# Side-chain preferences at an antibody interface with a TrfB repressor domain

The surface covered by the antibody Fv studied here is largely helical, with aliphatic and aromatic side chains lying among polar and charged ones. It belongs to a TrfB transcriptional repressor protein domain-containing protein from Pseudomonadota.

Target sequence: MTAAEFEAVRPLLNISDDRIKAARLALVDGQTLAAVGYQFGWSRQAVGDAVNVVWKKLEDYHEAQRVTANAGALLPPGWEQVTLIAPSHLIAKFRSEIAQASPPPMQGKPRTRKTKEK

Starting design: VH: EVQLVESGGGLVQPGGSLRLSCAASGFYLIVSEVNWVRQAPGKGLEWVGEIKTVPQNSTTHYAESVKGRFTISRDDSKNSLYLQMNSLKTEDTAVYYCARDNAYGDGDDDDDGGKQPWGQGTTVTVSS VL: DIVMTQTPLSLSVTPGQPASISCKSSQSVVDEYGFINLNWVLQKPGQSPQRLIYEGSNRASGVPDRFSGSGSGTDFTLKISRVEAEDVGVYYCMQSETLRTFGQGTKLEIK

A model of the two together, with the target as the first chain:
Amino acid sequence: MTAAEFEAVRPLLNISDDRIKAARLALVDGQTLAAVGYQFGWSRQAVGDAVNVVWKKLEDYHEAQRVTANAGALLPPGWEQVTLIAPSHLIAKFRSEIAQASPPPMQGKPRTRKTKEK
Amino acid sequence: EVQLVESGGGLVQPGGSLRLSCAASGFYLIVSEVNWVRQAPGKGLEWVGEIKTVPQNSTTHYAESVKGRFTISRDDSKNSLYLQMNSLKTEDTAVYYCARDNAYGDGDDDDDGGKQPWGQGTTVTVSS
Amino acid sequence: DIVMTQTPLSLSVTPGQPASISCKSSQSVVDEYGFINLNWVLQKPGQSPQRLIYEGSNRASGVPDRFSGSGSGTDFTLKISRVEAEDVGVYYCMQSETLRTFGQGTKLEIK
């Protein structure tokens, strides 16, 4: 588990700060359950339980990402959705160019994917 | 609940190959240490090998009797452990178990203070 | 490799009498954090192995209190205060400090 992955799921965890810290030592820093148990005065089982809770949340996070990616597959051919960090004047220019090039497709209705046969 | 189920055993000739599977439920193999253990007919328990956790770089270790012939791997998407057995010998005839190391629980410290699941095993017979 | 030596290799006990099994390791099985990496496993006739004792002295869930483990470092003992007919089987010690090594097993029979 990378540090970035751990920090991504941290806000989703509903467990004590000490359980989060213990899980991080095992999952990110690679310490053994024995080493972490010693530091916290816990059984190896208690450390393992904290690890399993965090890992389950990561699996849930990855599933949510897969579901979101599949929702993007409903876009019209030749369209994509992106998130940008850019100067506001360039964002305004992009918004203007997009509005002129393509009116929004099928306002207020679910889109269906076109068949390849067209 | 914590469970381990072995499969893939069978009859094979000396020099042949066989792949055993161990499916885990109730815990994650990528953050747990799980081992292969075997028992020849009428003999004692013999450790075969282990795979360490992903944070421990998934390093593998083997008993000298199988080193170079057996390979342990893990499929994280299926929460499954595999034992690839090559160049099989008659002395590899045994029941093969997978077993979780340490007393990991499914979330209750009071009840899980010593549980270590063992599957029912899968039988490998190496004979001409 | 840590060698595990069990004595006796066979034990015949009158029901209700105590039994004692010794396990000696060639090296300490206590890790740098003070955890004792010694386990006791029972295999009853026709069954898969089951853990009895972990970390030297802790009984696994469902194990009767007539079973007790003791010892430290290299010398360990499993005691059964009153042997019952259901205790028949082969008892193994197993170290998990460096890789894993089983003792030879001690077969417990009823006299």

Binder residues are labelled VH or VL and numbered sequentially along each chain, without an antibody numbering scheme. Each round makes one change to the incumbent, the best design so far. All structures and binding effects described here are computed, and none is measured.

## 1. VH P55W

If VH P55W is tested, it is predicted to come out ahead of the starting design. The proline in CDR-H2 rests against target A26 and L27. Tryptophan keeps these contacts, extends to target G30, L33 and V51, and hydrogen-bonds to the backbone of target Q31. The indole probably suits this patch because it combines a broad nonpolar face with an NH donor. The variant becomes the incumbent.

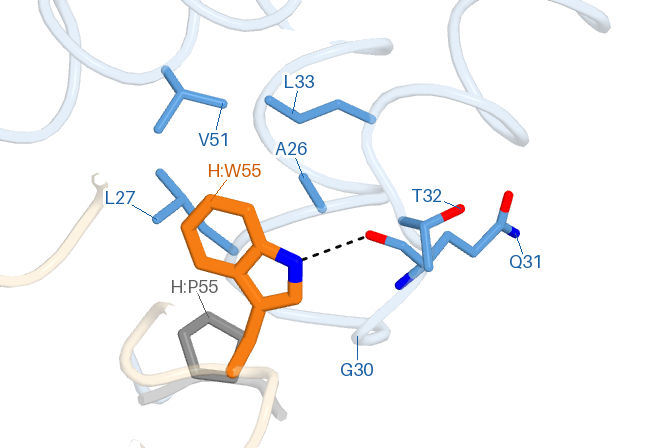
VH P55W, with the old side chain in gray, the new one in orange, and target A26, L27, G30, Q31, T32, L33 and V51 in blue. Each close-up shows one of several predicted models, with close polar atoms joined by dashes; only those that persist from model to model count as bonds in the text.

## 2. VH W55I

Of the incumbent and the VH W55I variant, the better predicted binder is the incumbent. Isoleucine meets target A26, L27 and G30, but falls short of L33 and V51 and loses the bond to Q31. Hydrophobic character alone appears insufficient, and tryptophan stays.

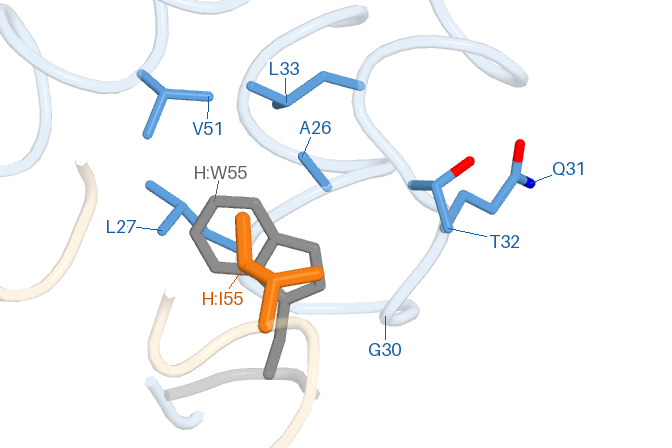
VH W55I beside target A26, L27, G30, Q31, L33 and V51.

## 3. VH I30V

The VH I30V variant is modelled as a better binder than the incumbent. Both side chains at this CDR-H1 position lie against target W55, so the contacts do not explain the gain. Valine, shorter by a methylene group, may simply fit more easily beside the ring. The change is carried forward.

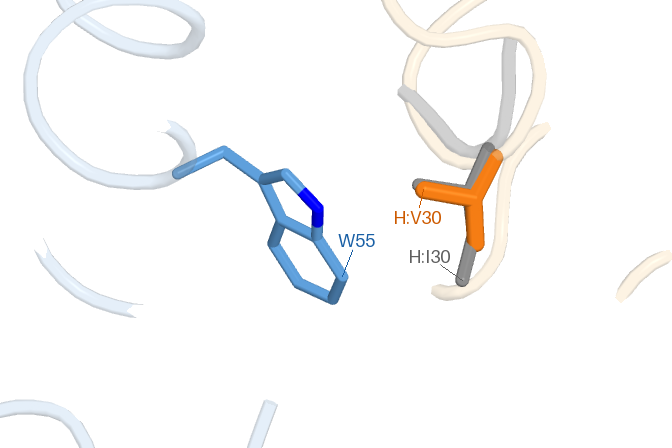
VH I30V beside target W55.

## 4. VH G105Y

VH G105Y brings a large predicted loss of affinity. The CDR-H3 glycine only grazes target Q45, G48, D49 and N52. Tyrosine settles against target N52, but a backbone hydrogen bond from VH N102 to target Q45 disappears. A bulky ring plausibly disturbs a loop that needs glycine's small size or flexibility, and the change is dropped.

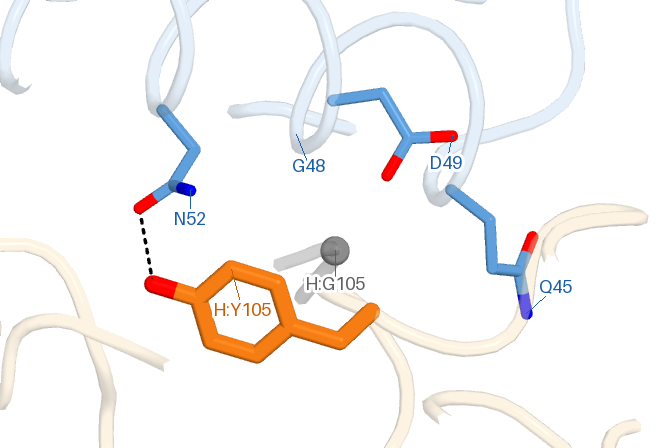
VH G105Y with target Q45, G48, D49 and N52.

## 5. VH Y104D

Put to the test, VH Y104D is expected to fall behind the incumbent. The CDR-H3 tyrosine leans on target L33, whereas aspartate merely brushes target Q45 and D49. Losing a nonpolar contact and bringing a carboxylate near an acidic residue could both contribute. Tyrosine is retained.

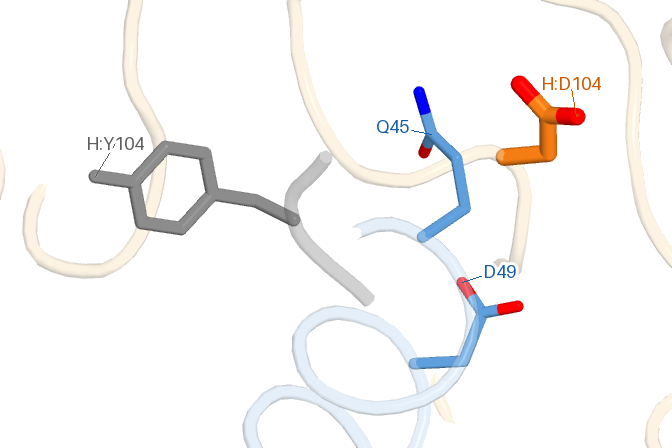
VH Y104D near target Q45 and D49, with the old binder laid onto the new pose.

## 6. VH D109K

Between the incumbent and VH D109K, the prediction favors the incumbent. This CDR-H3 aspartate forms a salt bridge with target R19, although it also lies near the like-charged target D49. Lysine finds no lasting partner, and VH A103 loses its contact with target R44. The salt bridge seems to outweigh any relief from repulsion, and aspartate stays.

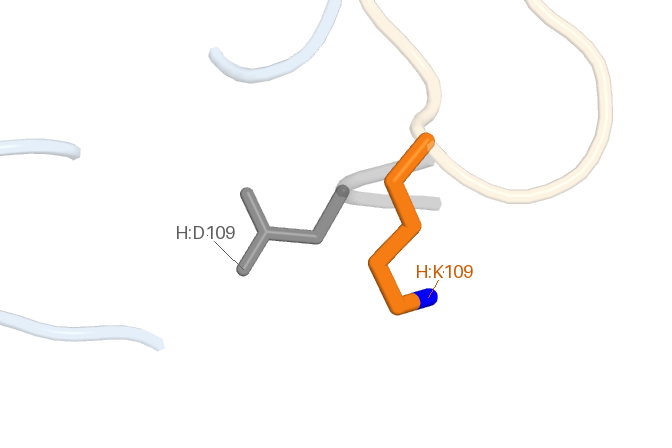
VH D109K, with the old binder superposed on the new pose and no target residue close enough to draw.

## 7. VH A103G

The VH A103G variant is computed to be a worse binder than the incumbent. Alanine in CDR-H3 sits against target R44, and glycine exchanges that contact for a hydrogen bond between its own backbone and that of target Q45. The bond apparently does not make up for the missing methyl group or the added flexibility. The incumbent stands.

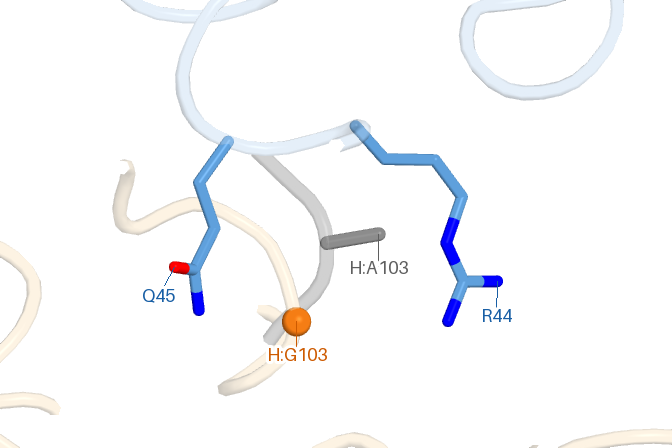
VH A103G with target R44 and Q45.

## 8. VH Y104F

VH Y104F leads to a predicted loss of affinity. Although phenylalanine keeps the ring, it no longer holds steadily to target L33 or any other target residue. A backbone hydrogen bond appears between VH Y28 and target N52 without rescuing the variant. The hydroxyl may help position the ring, though no target partner for it is evident. Tyrosine, preferred to both aspartate and phenylalanine, remains.

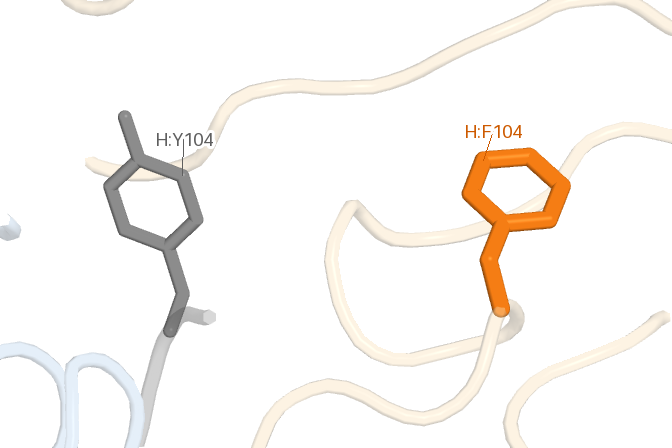
VH Y104F, with the old binder laid onto the new pose and no target residue near enough to show.

## 9. VH D110G

If tested, VH D110G is expected to finish about level with the incumbent. This CDR-H3 aspartate makes only glancing contact with target D49, and glycine has no stable contact. Unlike the neighboring VH D109, it seems to contribute little to the interface. The change is not adopted.

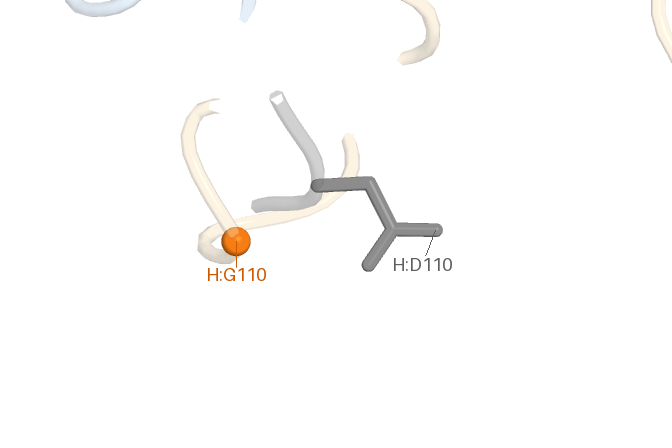
VH D110G, with the old binder overlaid on the new pose and no target residue within drawing distance.

## 10. VL N37L

Of the incumbent and the VL N37L variant, the incumbent is by far the better predicted binder. The CDR-L1 asparagine hydrogen-bonds to target R44. Leucine is similar in size, but its side chain cannot accept that bond and scarcely meets the arginine. VL E55 also loses its packing and salt bridge with target R44, while VH Y28 gains a backbone hydrogen bond to target N52. The asparagine, which is kept, may therefore hold the arginine in place for the glutamate.

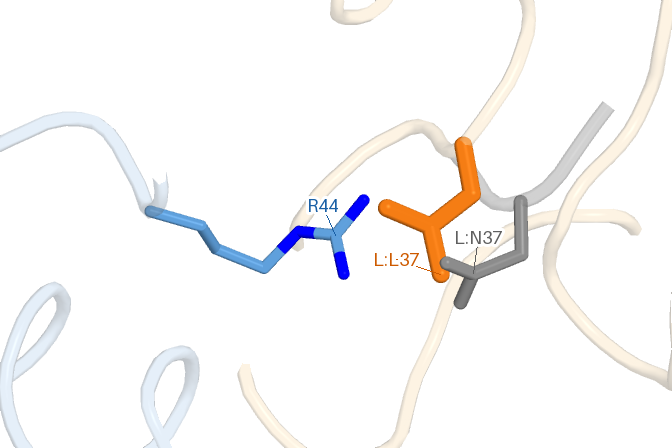
VL N37L beside target R44.

## 11. VH V31I

The VH V31I variant is predicted to bind the target better than the incumbent does. Valine in CDR-H1 touches target V51 and W55, and isoleucine preserves both contacts while also reaching target N52. The extra methylene probably fills spare room along the helix, in contrast to VH position 30, where the smaller of the same pair is favored. The variant becomes the incumbent.

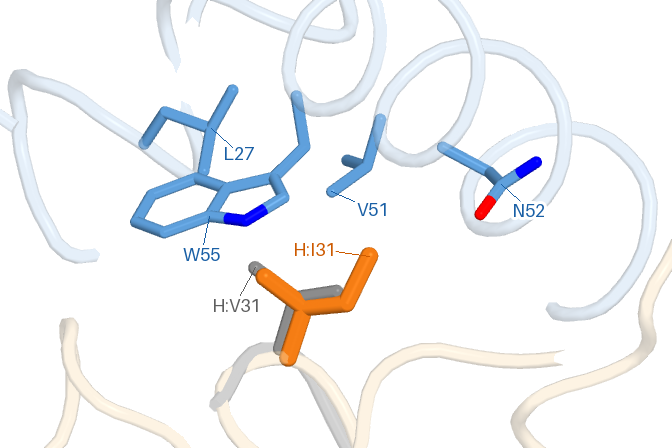
VH V31I with target L27, V51, N52 and W55.

## 12. VH W55V

VH W55V produces a large drop in predicted affinity. Valine reaches only target L27 and G30, giving up A26, L33, V51 and the hydrogen bond to Q31. Together with proline and isoleucine, it suggests that compact aliphatic residues cannot span this patch, although the value of the bond cannot be separated from that of the packing. Tryptophan is retained.

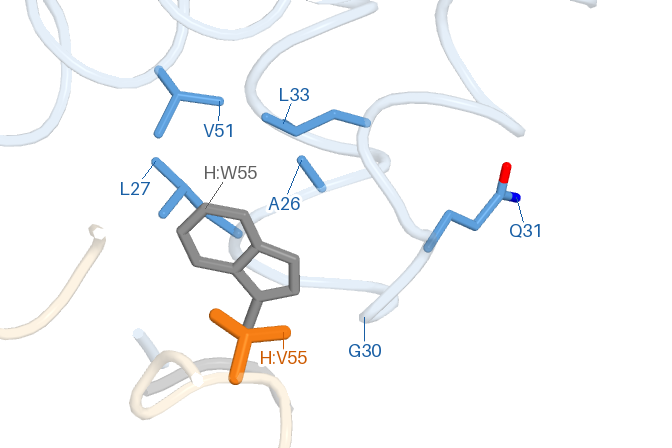
VH W55V with target A26, L27, G30, Q31, L33 and V51.

## 13. VH Y28F

In a test, VH Y28F is predicted to come out roughly even with the incumbent. Either ring at this CDR-H1 position lies along target W55, K56 and E59, so the hydroxyl appears dispensable here. With no advantage to the change, the incumbent keeps its tyrosine.

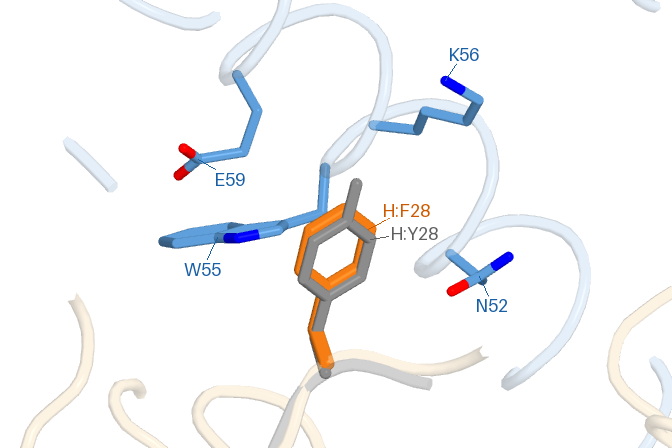
VH Y28F with target N52, W55, K56 and E59.

## 14. VL E55W

Between the incumbent and VL E55W, predicted binding strongly favors the incumbent. The CDR-L2 glutamate lies against target R44 and forms a salt bridge with it. With tryptophan, the complex cannot be modelled reliably, so no new contacts can be described. Removing the countercharge and adding bulk are both plausible causes of the loss. Glutamate stays.

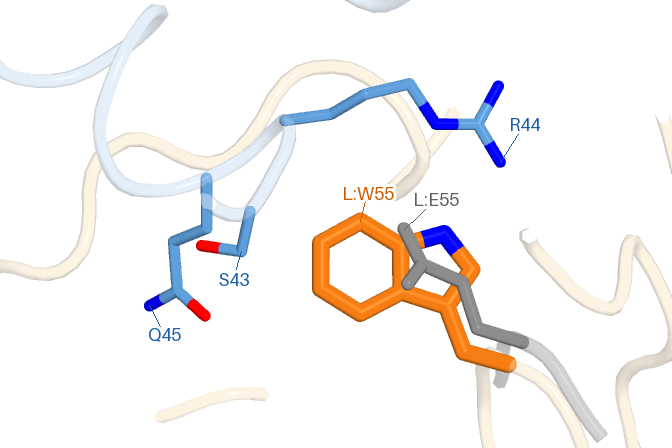
VL E55W with target S43, R44 and Q45.

## The final design and what the target favors

The best design overall carries VH I30V, V31I and P55W. It is predicted to bind far better than the starting design, and its interface is modelled with confidence.

Final design: VH: EVQLVESGGGLVQPGGSLRLSCAASGFYLVISEVNWVRQAPGKGLEWVGEIKTVWQNSTTHYAESVKGRFTISRDDSKNSLYLQMNSLKTEDTAVYYCARDNAYGDGDDDDDGGKQPWGQGTTVTVSS VL: DIVMTQTPLSLSVTPGQPASISCKSSQSVVDEYGFINLNWVLQKPGQSPQRLIYEGSNRASGVPDRFSGSGSGTDFTLKISRVEAEDVGVYYCMQSETLRTFGQGTKLEIK

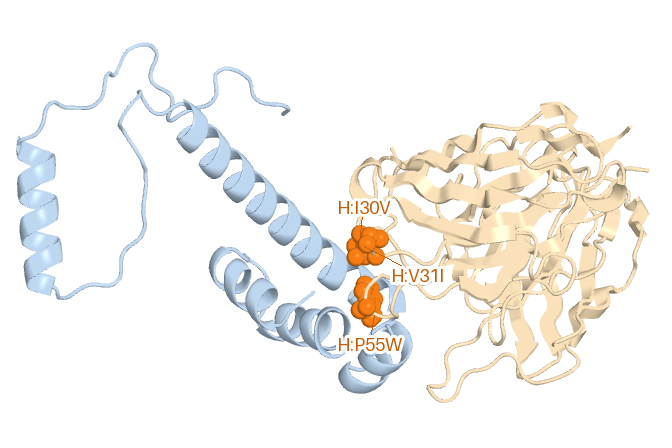
The whole final complex, with the target in pale blue, the binder in pale orange, and side chains that differ from the start as orange spheres.

The predictions favor closely fitted nonpolar side chains in CDR-H1 and CDR-H2. VH position 55 does best with tryptophan, which spans target A26, L27, G30, L33 and V51 and bonds to the Q31 backbone. Around target W55, they favor valine at VH 30 and isoleucine at VH 31, with either tyrosine or phenylalanine at VH 28.

At target R44 they favor polar partners, namely a hydrogen bond from VL N37 and a salt bridge from VL E55. Nearby, VL Y33 and F35 cover the helix around target A34, though neither is varied. In CDR-H3 they favor keeping VH A103, Y104, G105 and D109, while VH D110 tolerates glycine.

The changes most strongly disfavored are valine at VH 55, a bulky ring at VH 105, and hydrophobic replacements for the VL partners of target R44. The predictions also argue against isoleucine at VH 55, glycine at VH 103, aspartate or phenylalanine at VH 104, and charge reversal at VH 109.